# Variants of a minibinder against an InsJ-like helix-turn-helix protein

The target is the insertion element IS150 protein InsJ-like helix-turn-helix domain-containing protein from Bacillaceae. Its binding site centers on a helical surface rich in aromatic residues and an adjoining loop.

Target sequence: MAKFSSKEKIQAVKRYLDGTESGKTIAKSIGVNPSVLREWIRRYESSGEKAFEKCYTFYPAQYKLDVLYYMNEHGTSIRETAALFNIPCYETLRKWKIAYETGGLDALQSKKKGRPP

Starting minibinder, 93 residues: SPNRGGLSRRERRRLERRLEALTIRHRFLQAVMPYRYERLREVLEELERGAGGRRREELEEELAEILEQLEDASEDWEENTREMIEVIRRLLA

A model of the two together, with the target as the first chain:
Amino acid sequence: MAKFSSKEKIQAVKRYLDGTESGKTIAKSIGVNPSVLREWIRRYESSGEKAFEKCYTFYPAQYKLDVLYYMNEHGTSIRETAALFNIPCYETLRKWKIAYETGGLDALQSKKKGRPP
Amino acid sequence: SPNRGGLSRRERRRLERRLEALTIRHRFLQAVMPYRYERLREVLEELERGAGGRRREELEEELAEILEQLEDASEDWEENTREMIEVIRRLLA
């Protein structure tokens, strides 16, 4: 129902940045919760239009391991590897590498909301 | 035996490495889509059970996020599949 494309989100943020409308007014006009619009604005201010490129917030540990194994086996750089796997920020991959080197597979587990047992 | 393809050894290696990366990504997409559908089902069931007030608002926000994630994953799946087919065809040519 309230589905927004990357272009629509960017347009809403640009309306806000133009400075002629409040965030509350914009959110109401497009039918979105004001907190959602504030998050879009924060993302845009941090990373520009790139903030709205497809990005997964959950990566299974096995996927992280497969990517790191690929990098080691083929000798690709962190930047090359991130590009090959469509990982938007190569620092994400660097974090996986460091985590694996210091704590092995357990360190690659996704951090969910719960606490470890 | 004839030389069957127009691919140099270097070009073949590049395509094989690309296919390996696409295969790893394909497995990733396979792993995350069922998880998102399961979460979708859970959210819809709780809304149907009559969640109200703040809980209903929280669930509706989560639903919007899940739907966006499903749409993004569907687009990635289609793109990854097209690339795999293209690379495979070039390797077999």

In the starting design, binder helix 1 lays A21, I24 and F28 along a surface that includes target Y56, Y59, P60, Y63, Y70 and F85. Binder helix 2 meets target K54 through D72, E75 and D76. Residues belong to the binder unless labeled as the target's. All structures and binding effects here, however plausible, are computed and have not been measured.

Variant 1. When F28W is modeled, the complex is less stable than with the starting design. F28, on helix 1, sits against target Y56, Y59, P60 and Y63, whereas the tryptophan variant cannot be placed reliably on the target. The larger indole may fit this pocket less well than a phenyl ring.

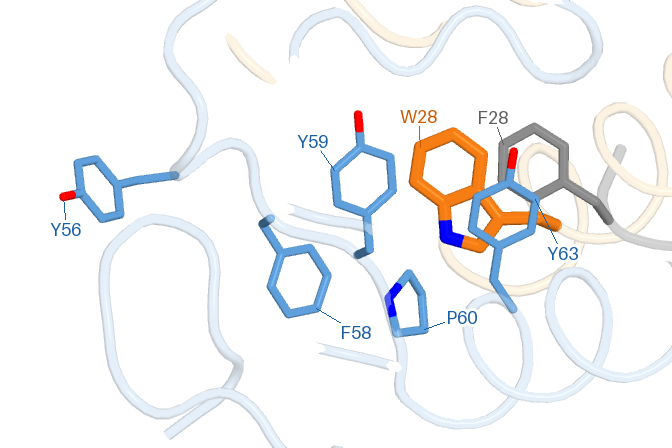
F28W near target Y56, Y59, P60 and Y63, with the old side chain in gray, the new one in orange and target residues in blue. Each close-up shows one of several predicted models, with close polar atoms joined by dashes; some don't hold up in repeat predictions, and the text doesn't count them.

Variant 2. Computed against the starting design, F28W with L47M is negative for binding. L47, on helix 1, has no stable contact with the target, and the binder's position is again uncertain. Since F28W is unfavorable alone, it is the likelier cause, and the methionine does not rescue it.

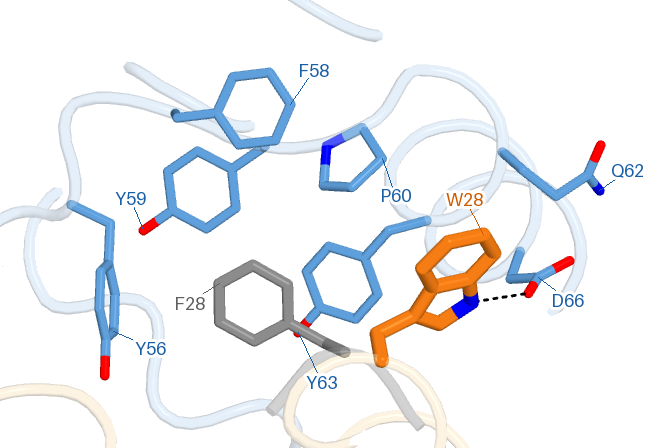
F28W beside target Y56, Y59, P60, Y63 and D66.

Variant 3. The R25I variant is predicted to bind more avidly than the starting design. R25, on helix 1, hydrogen-bonds to the backbone of target F85 and touches target N86. Isoleucine instead packs against target F85, suggesting that a compact nonpolar contact is worth more here than a hydrogen bond from a flexible, charged side chain. R25I is carried forward.

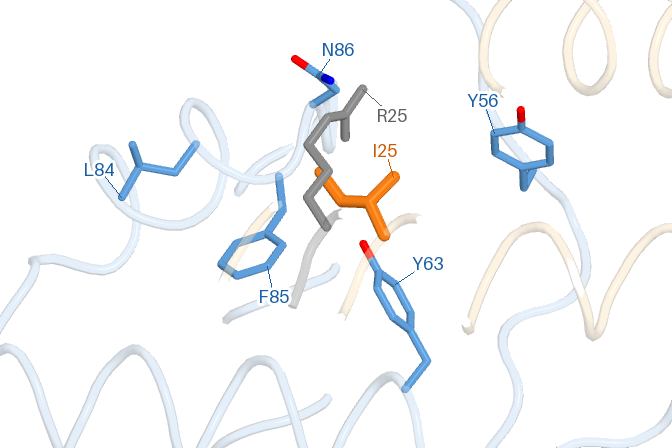
R25I with target L84, F85 and N86.

Variant 4. Modeling R27F with E62F destabilizes the complex relative to the best design so far. On helix 1, R27 loses its salt bridge to target D66, and F27 finds no lasting partner. Position 62, on helix 2, stays out of steady contact with either side chain. The lost charge pair is the probable cost, although neither edit is tested alone.

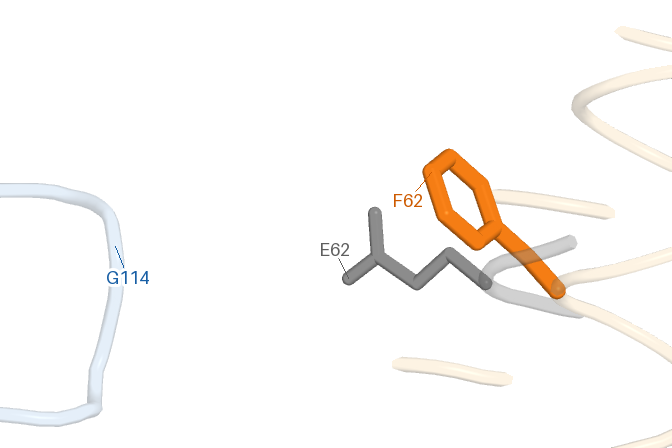
E62F and target G114.

Variant 5. For D76V, the computed outcome against the best design so far is strongly negative for binding. D76, on helix 2, forms a salt bridge with target K54 and a hydrogen bond with target Y56. Valine can make neither, which may explain why the model finds no dependable binding arrangement.

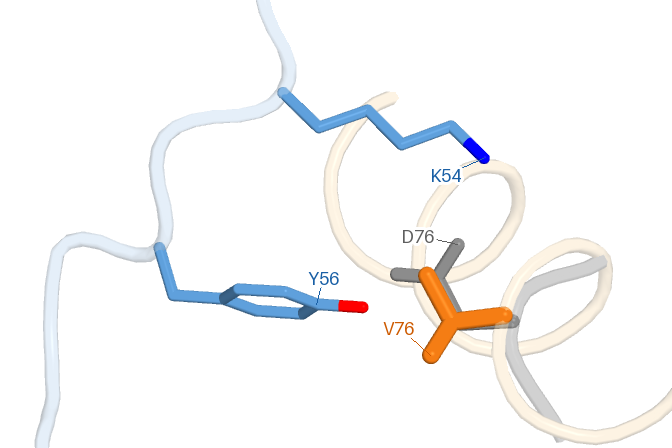
D76V laid onto the earlier design's pose, with target K54 and Y56.

Variant 6. The F28A variant is expected to bind far less avidly than the best design so far. No convincing complex emerges. A methyl group cannot span target Y56, Y59, P60 and Y63 as the phenyl ring does, so the edit probably removes a central anchor.

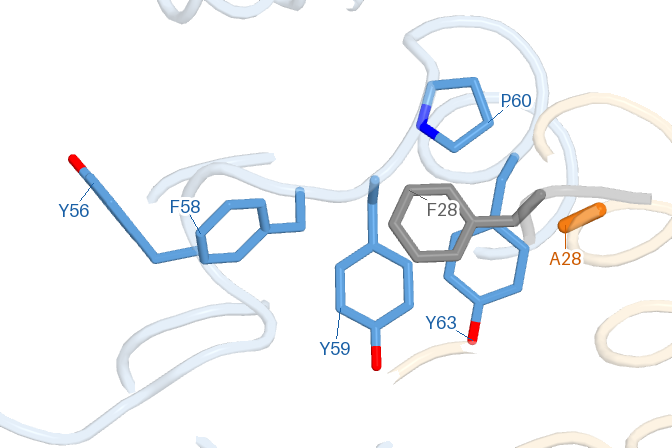
F28A among target Y56, Y59, P60 and Y63.

Variant 7. When R17E and D72W are modeled together, the complex is stabilized relative to the best design so far. On helix 1, E17 keeps the contacts of R17 with target Y70 and H74. On helix 2, D72 touches only target K54, whereas W72 lies across target K54, C55 and Y56 and adds a backbone hydrogen bond with the last. R36 and Q69 also gain hydrogen bonds to target T57, and Q69 packs against target Y56. Broader coverage of the loop is a plausible cause, but the edits are not separated. Both are carried forward.

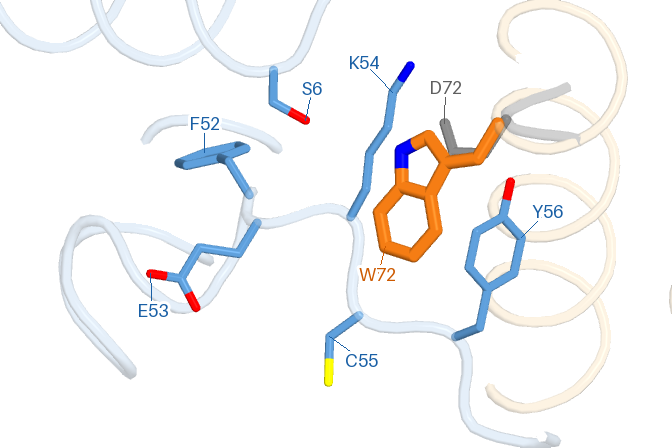
D72W alongside target K54, C55 and Y56.

Variant 8. Computed against the best design so far, F28Q with W72N is strongly negative for binding. Q28 retains only target Y63 from the original pocket, and N72 has no steady hold on the loop. R36 and Q69 also lose loop contacts, while V32 gains one with target P60. Exchanging both aromatic rings for smaller polar amides probably removes too much packing, though the share of each is unknown.

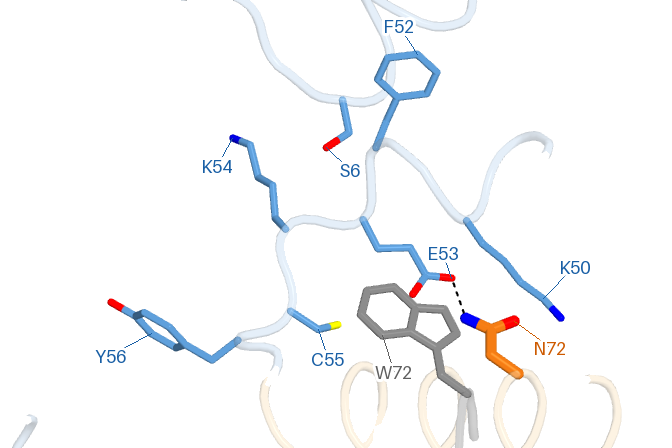
W72N alongside target K54, C55 and Y56.

Variant 9. The variant carrying Y35L and E42R is predicted to bind far less avidly than the best design so far. Both edits lie on helix 1, where Y35 rests on target F58 and E42 has no regular partner. The new complex is too uncertain for its contacts to be read. Loss of the aromatic pairing may matter, but so may the charge reversal.

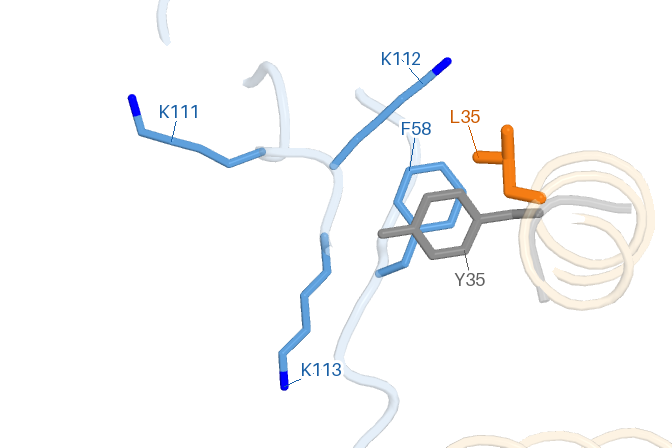
Y35L laid onto the earlier design's pose, with target F58, K111, K112 and K113.

Variant 10. With R18Y and E20I modeled on helix 1, the complex is about as stable as with the best design so far. Y18 trades a hydrogen bond to the backbone of target L84 for packing on that residue, which A21 now also touches. I20 keeps target Y70 and loses a hydrogen bond to target H74, but removes a negative charge near target E73. Gains and losses may cancel, and neither edit is kept.

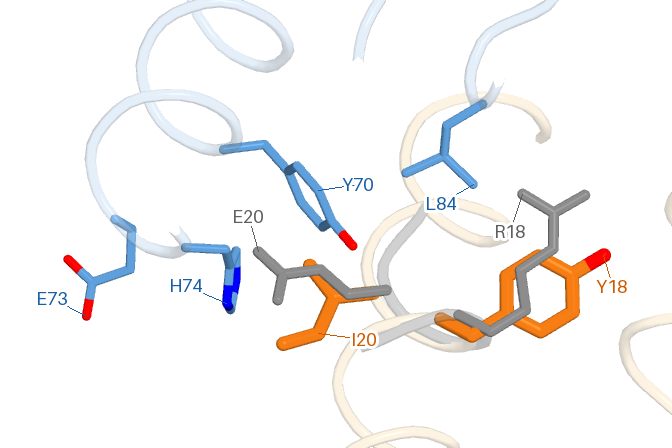
E20I and R18Y with target Y70, E73, H74 and L84.

Variant 11. For R18V with R36L, the computed outcome against the best design so far is essentially flat. These helix 1 edits remove hydrogen bonds to target L84 and T57, respectively, and V18 only grazes target Y70. A21 and V32 gain packing on target L84 and F58, while helix 2 loses some hydrogen bonds to the loop and gains another. Neither arginine appears indispensable, but the edits are not adopted.

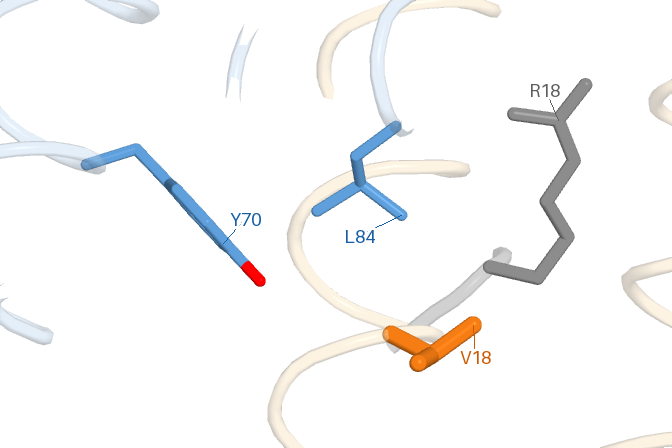
R18V with target Y70 and L84.

Variant 12. The R41V variant is expected to bind much as the best design so far does. Neither side chain at this helix 1 position engages the target consistently, which fits the neutral result. R41 stays.

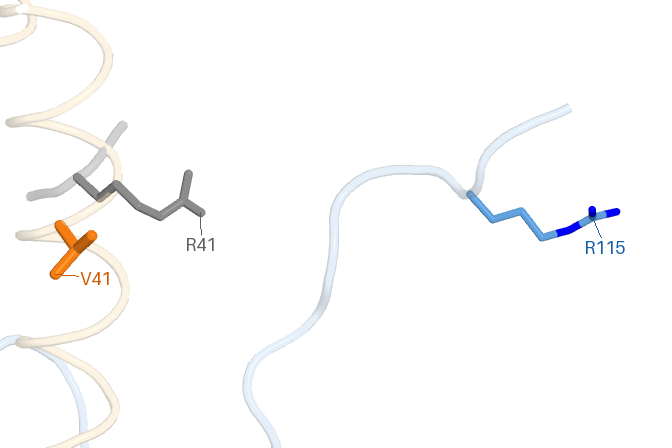
R41V and target R115.

Variant 13. When R18Y is modeled alone, the complex is greatly destabilized relative to the best design so far. The hydrogen bond to target L84 disappears, and the tyrosine merely brushes target Y70 and L84. E17 and Q69 lose hydrogen bonds to target H74 and C55, respectively, although A21 and Q69 gain other contacts. Variants 10 and 11 tolerate the loss of R18, so its hydrogen bond cannot be the whole explanation. The fit of Y18 may depend on position 20, which is isoleucine in variant 10.

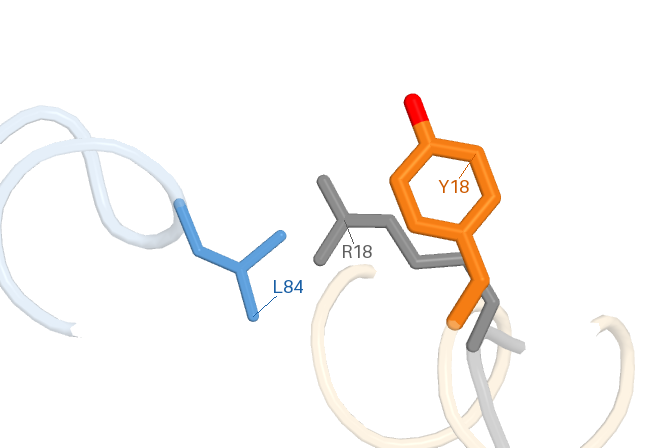
R18Y near target L84, with the old binder laid onto the new pose.

Variant 14. Computed against the best design so far, F28N with E38R is strongly negative for binding. E38, on helix 1, has no persistent target contact, and the variant has no well-defined bound position. A small polar asparagine is probably a poor substitute for the ring against target Y56, Y59, P60 and Y63, although E38R may contribute.

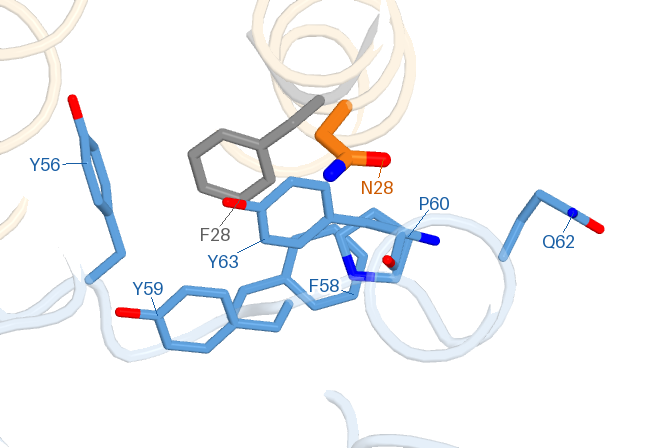
F28N laid onto the earlier design's pose, with target Y56, Y59, P60 and Y63.

Variant 15. The E42L variant is predicted to bind far less avidly than the best design so far. Neither residue at position 42 holds a target contact, yet the binder shifts and Q69 loses its interactions with target C55, Y56 and T57. Direct contacts do not explain the shift. The result also cautions against attributing variant 9 to Y35L alone.

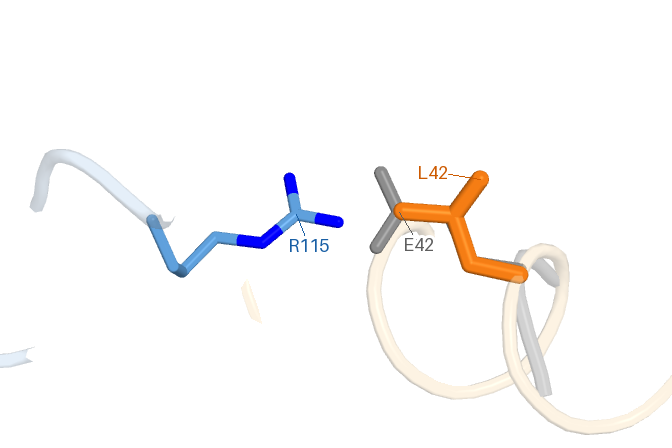
E42L and target R115, with the old binder laid onto the new pose.

Variant 16. Modeling R36N with E38Q leaves the complex about as stable as with the best design so far. The shorter N36 gives up the hydrogen bond to target T57, and position 38 remains without a steady partner. As in variant 11, that bond seems dispensable. Neither edit is retained.

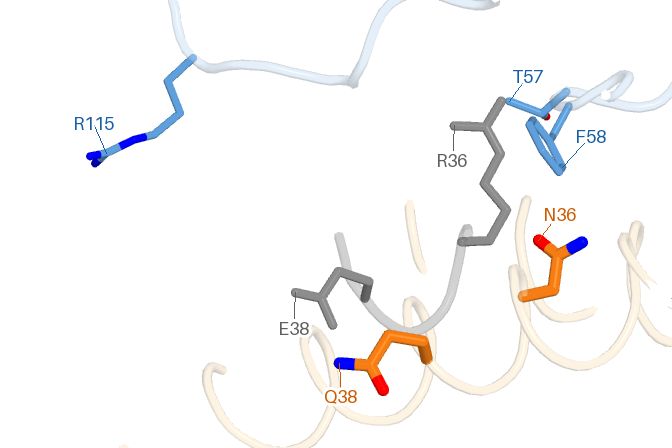
R36N and E38Q with target T57, F58 and R115.

Variant 17. For F28W with Q69Y, the computed outcome against the best design so far is negative for binding. W28 touches the same pocket residues as F28, but Y35 loses target F58 while V32 gains target P60. On helix 2, Y69 still packs against target Y56 but lacks the glutamine's hydrogen bonds to the backbone of target C55 and T57. Both the bulkier ring at 28 and the missing amide at 69 could contribute.

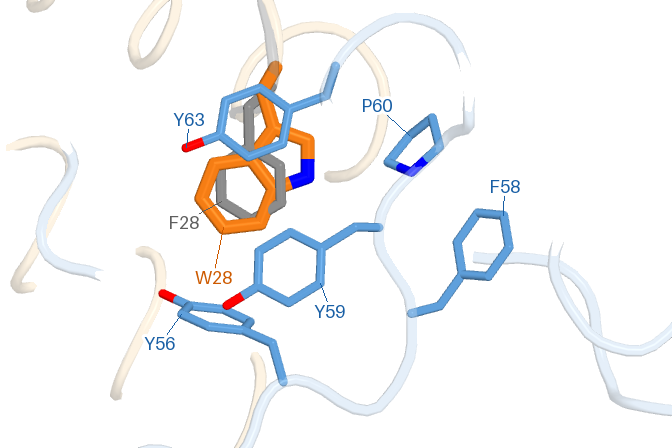
F28W with target Y56, F58, Y59, P60 and Y63.

Variant 18. The variant carrying E17M and W72F is expected to bind more avidly than the best design so far. M17 loses the hydrogen bond to target H74 but still packs against it and keeps the backbone hydrogen bond with target Y70. F72 preserves the tryptophan's contacts with target K54, C55 and Y56, and Q69 gains packing on target T57. A smaller ring may fit the loop more closely, or methionine may suit the histidine surface; the two effects are not separated. Both edits are kept.

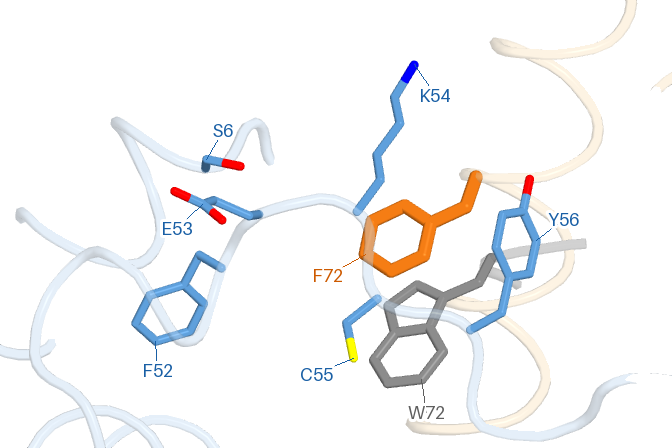
W72F alongside target K54, C55 and Y56.

Variant 18 is the best design overall, differing from the start by R17M, R25I and D72F. It is predicted to bind far better than the starting design, and its interface is modeled with confidence.

Final sequence: SPNRGGLSRRERRRLEMRLEALTIIHRFLQAVMPYRYERLREVLEELERGAGGRRREELEEELAEILEQLEFASEDWEENTREMIEVIRRLLA

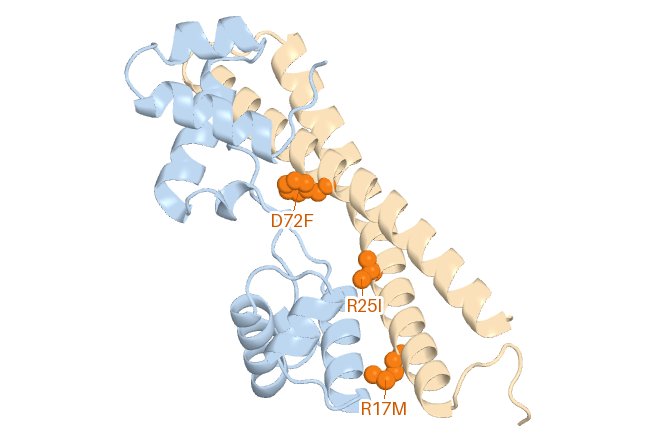
The final complex, with the target in pale blue, the binder in pale orange and side chains that differ from the start as orange spheres.

The predictions favor a nonpolar face on binder helix 1, with A21, I24 and I25 covering the surface around target Y70 and F85. Phenylalanine is preferred at 28, in the pocket of target Y56, Y59, P60 and Y63, since every variant with a larger, smaller or polar replacement fares worse. The best design borders this face with M17 on target H74, R27 paired with target D66, and Y35 on target F58, though none of these is tested in isolation.

On helix 2, the predictions favor an aromatic ring at 72 across target K54, C55 and Y56, a glutamine at 69 that bonds to the loop backbone, and an aspartate at 76 for target K54 and Y56. Only the last is supported by a single edit. E57, E68 and E75 add modeled salt bridges but are never varied. Positions 36 and 41 appear tolerant. The models disfavor replacing F28, removing the carboxylate at 76, introducing Y18 on its own, and changing E42, which seems to matter even without a steady contact with the target.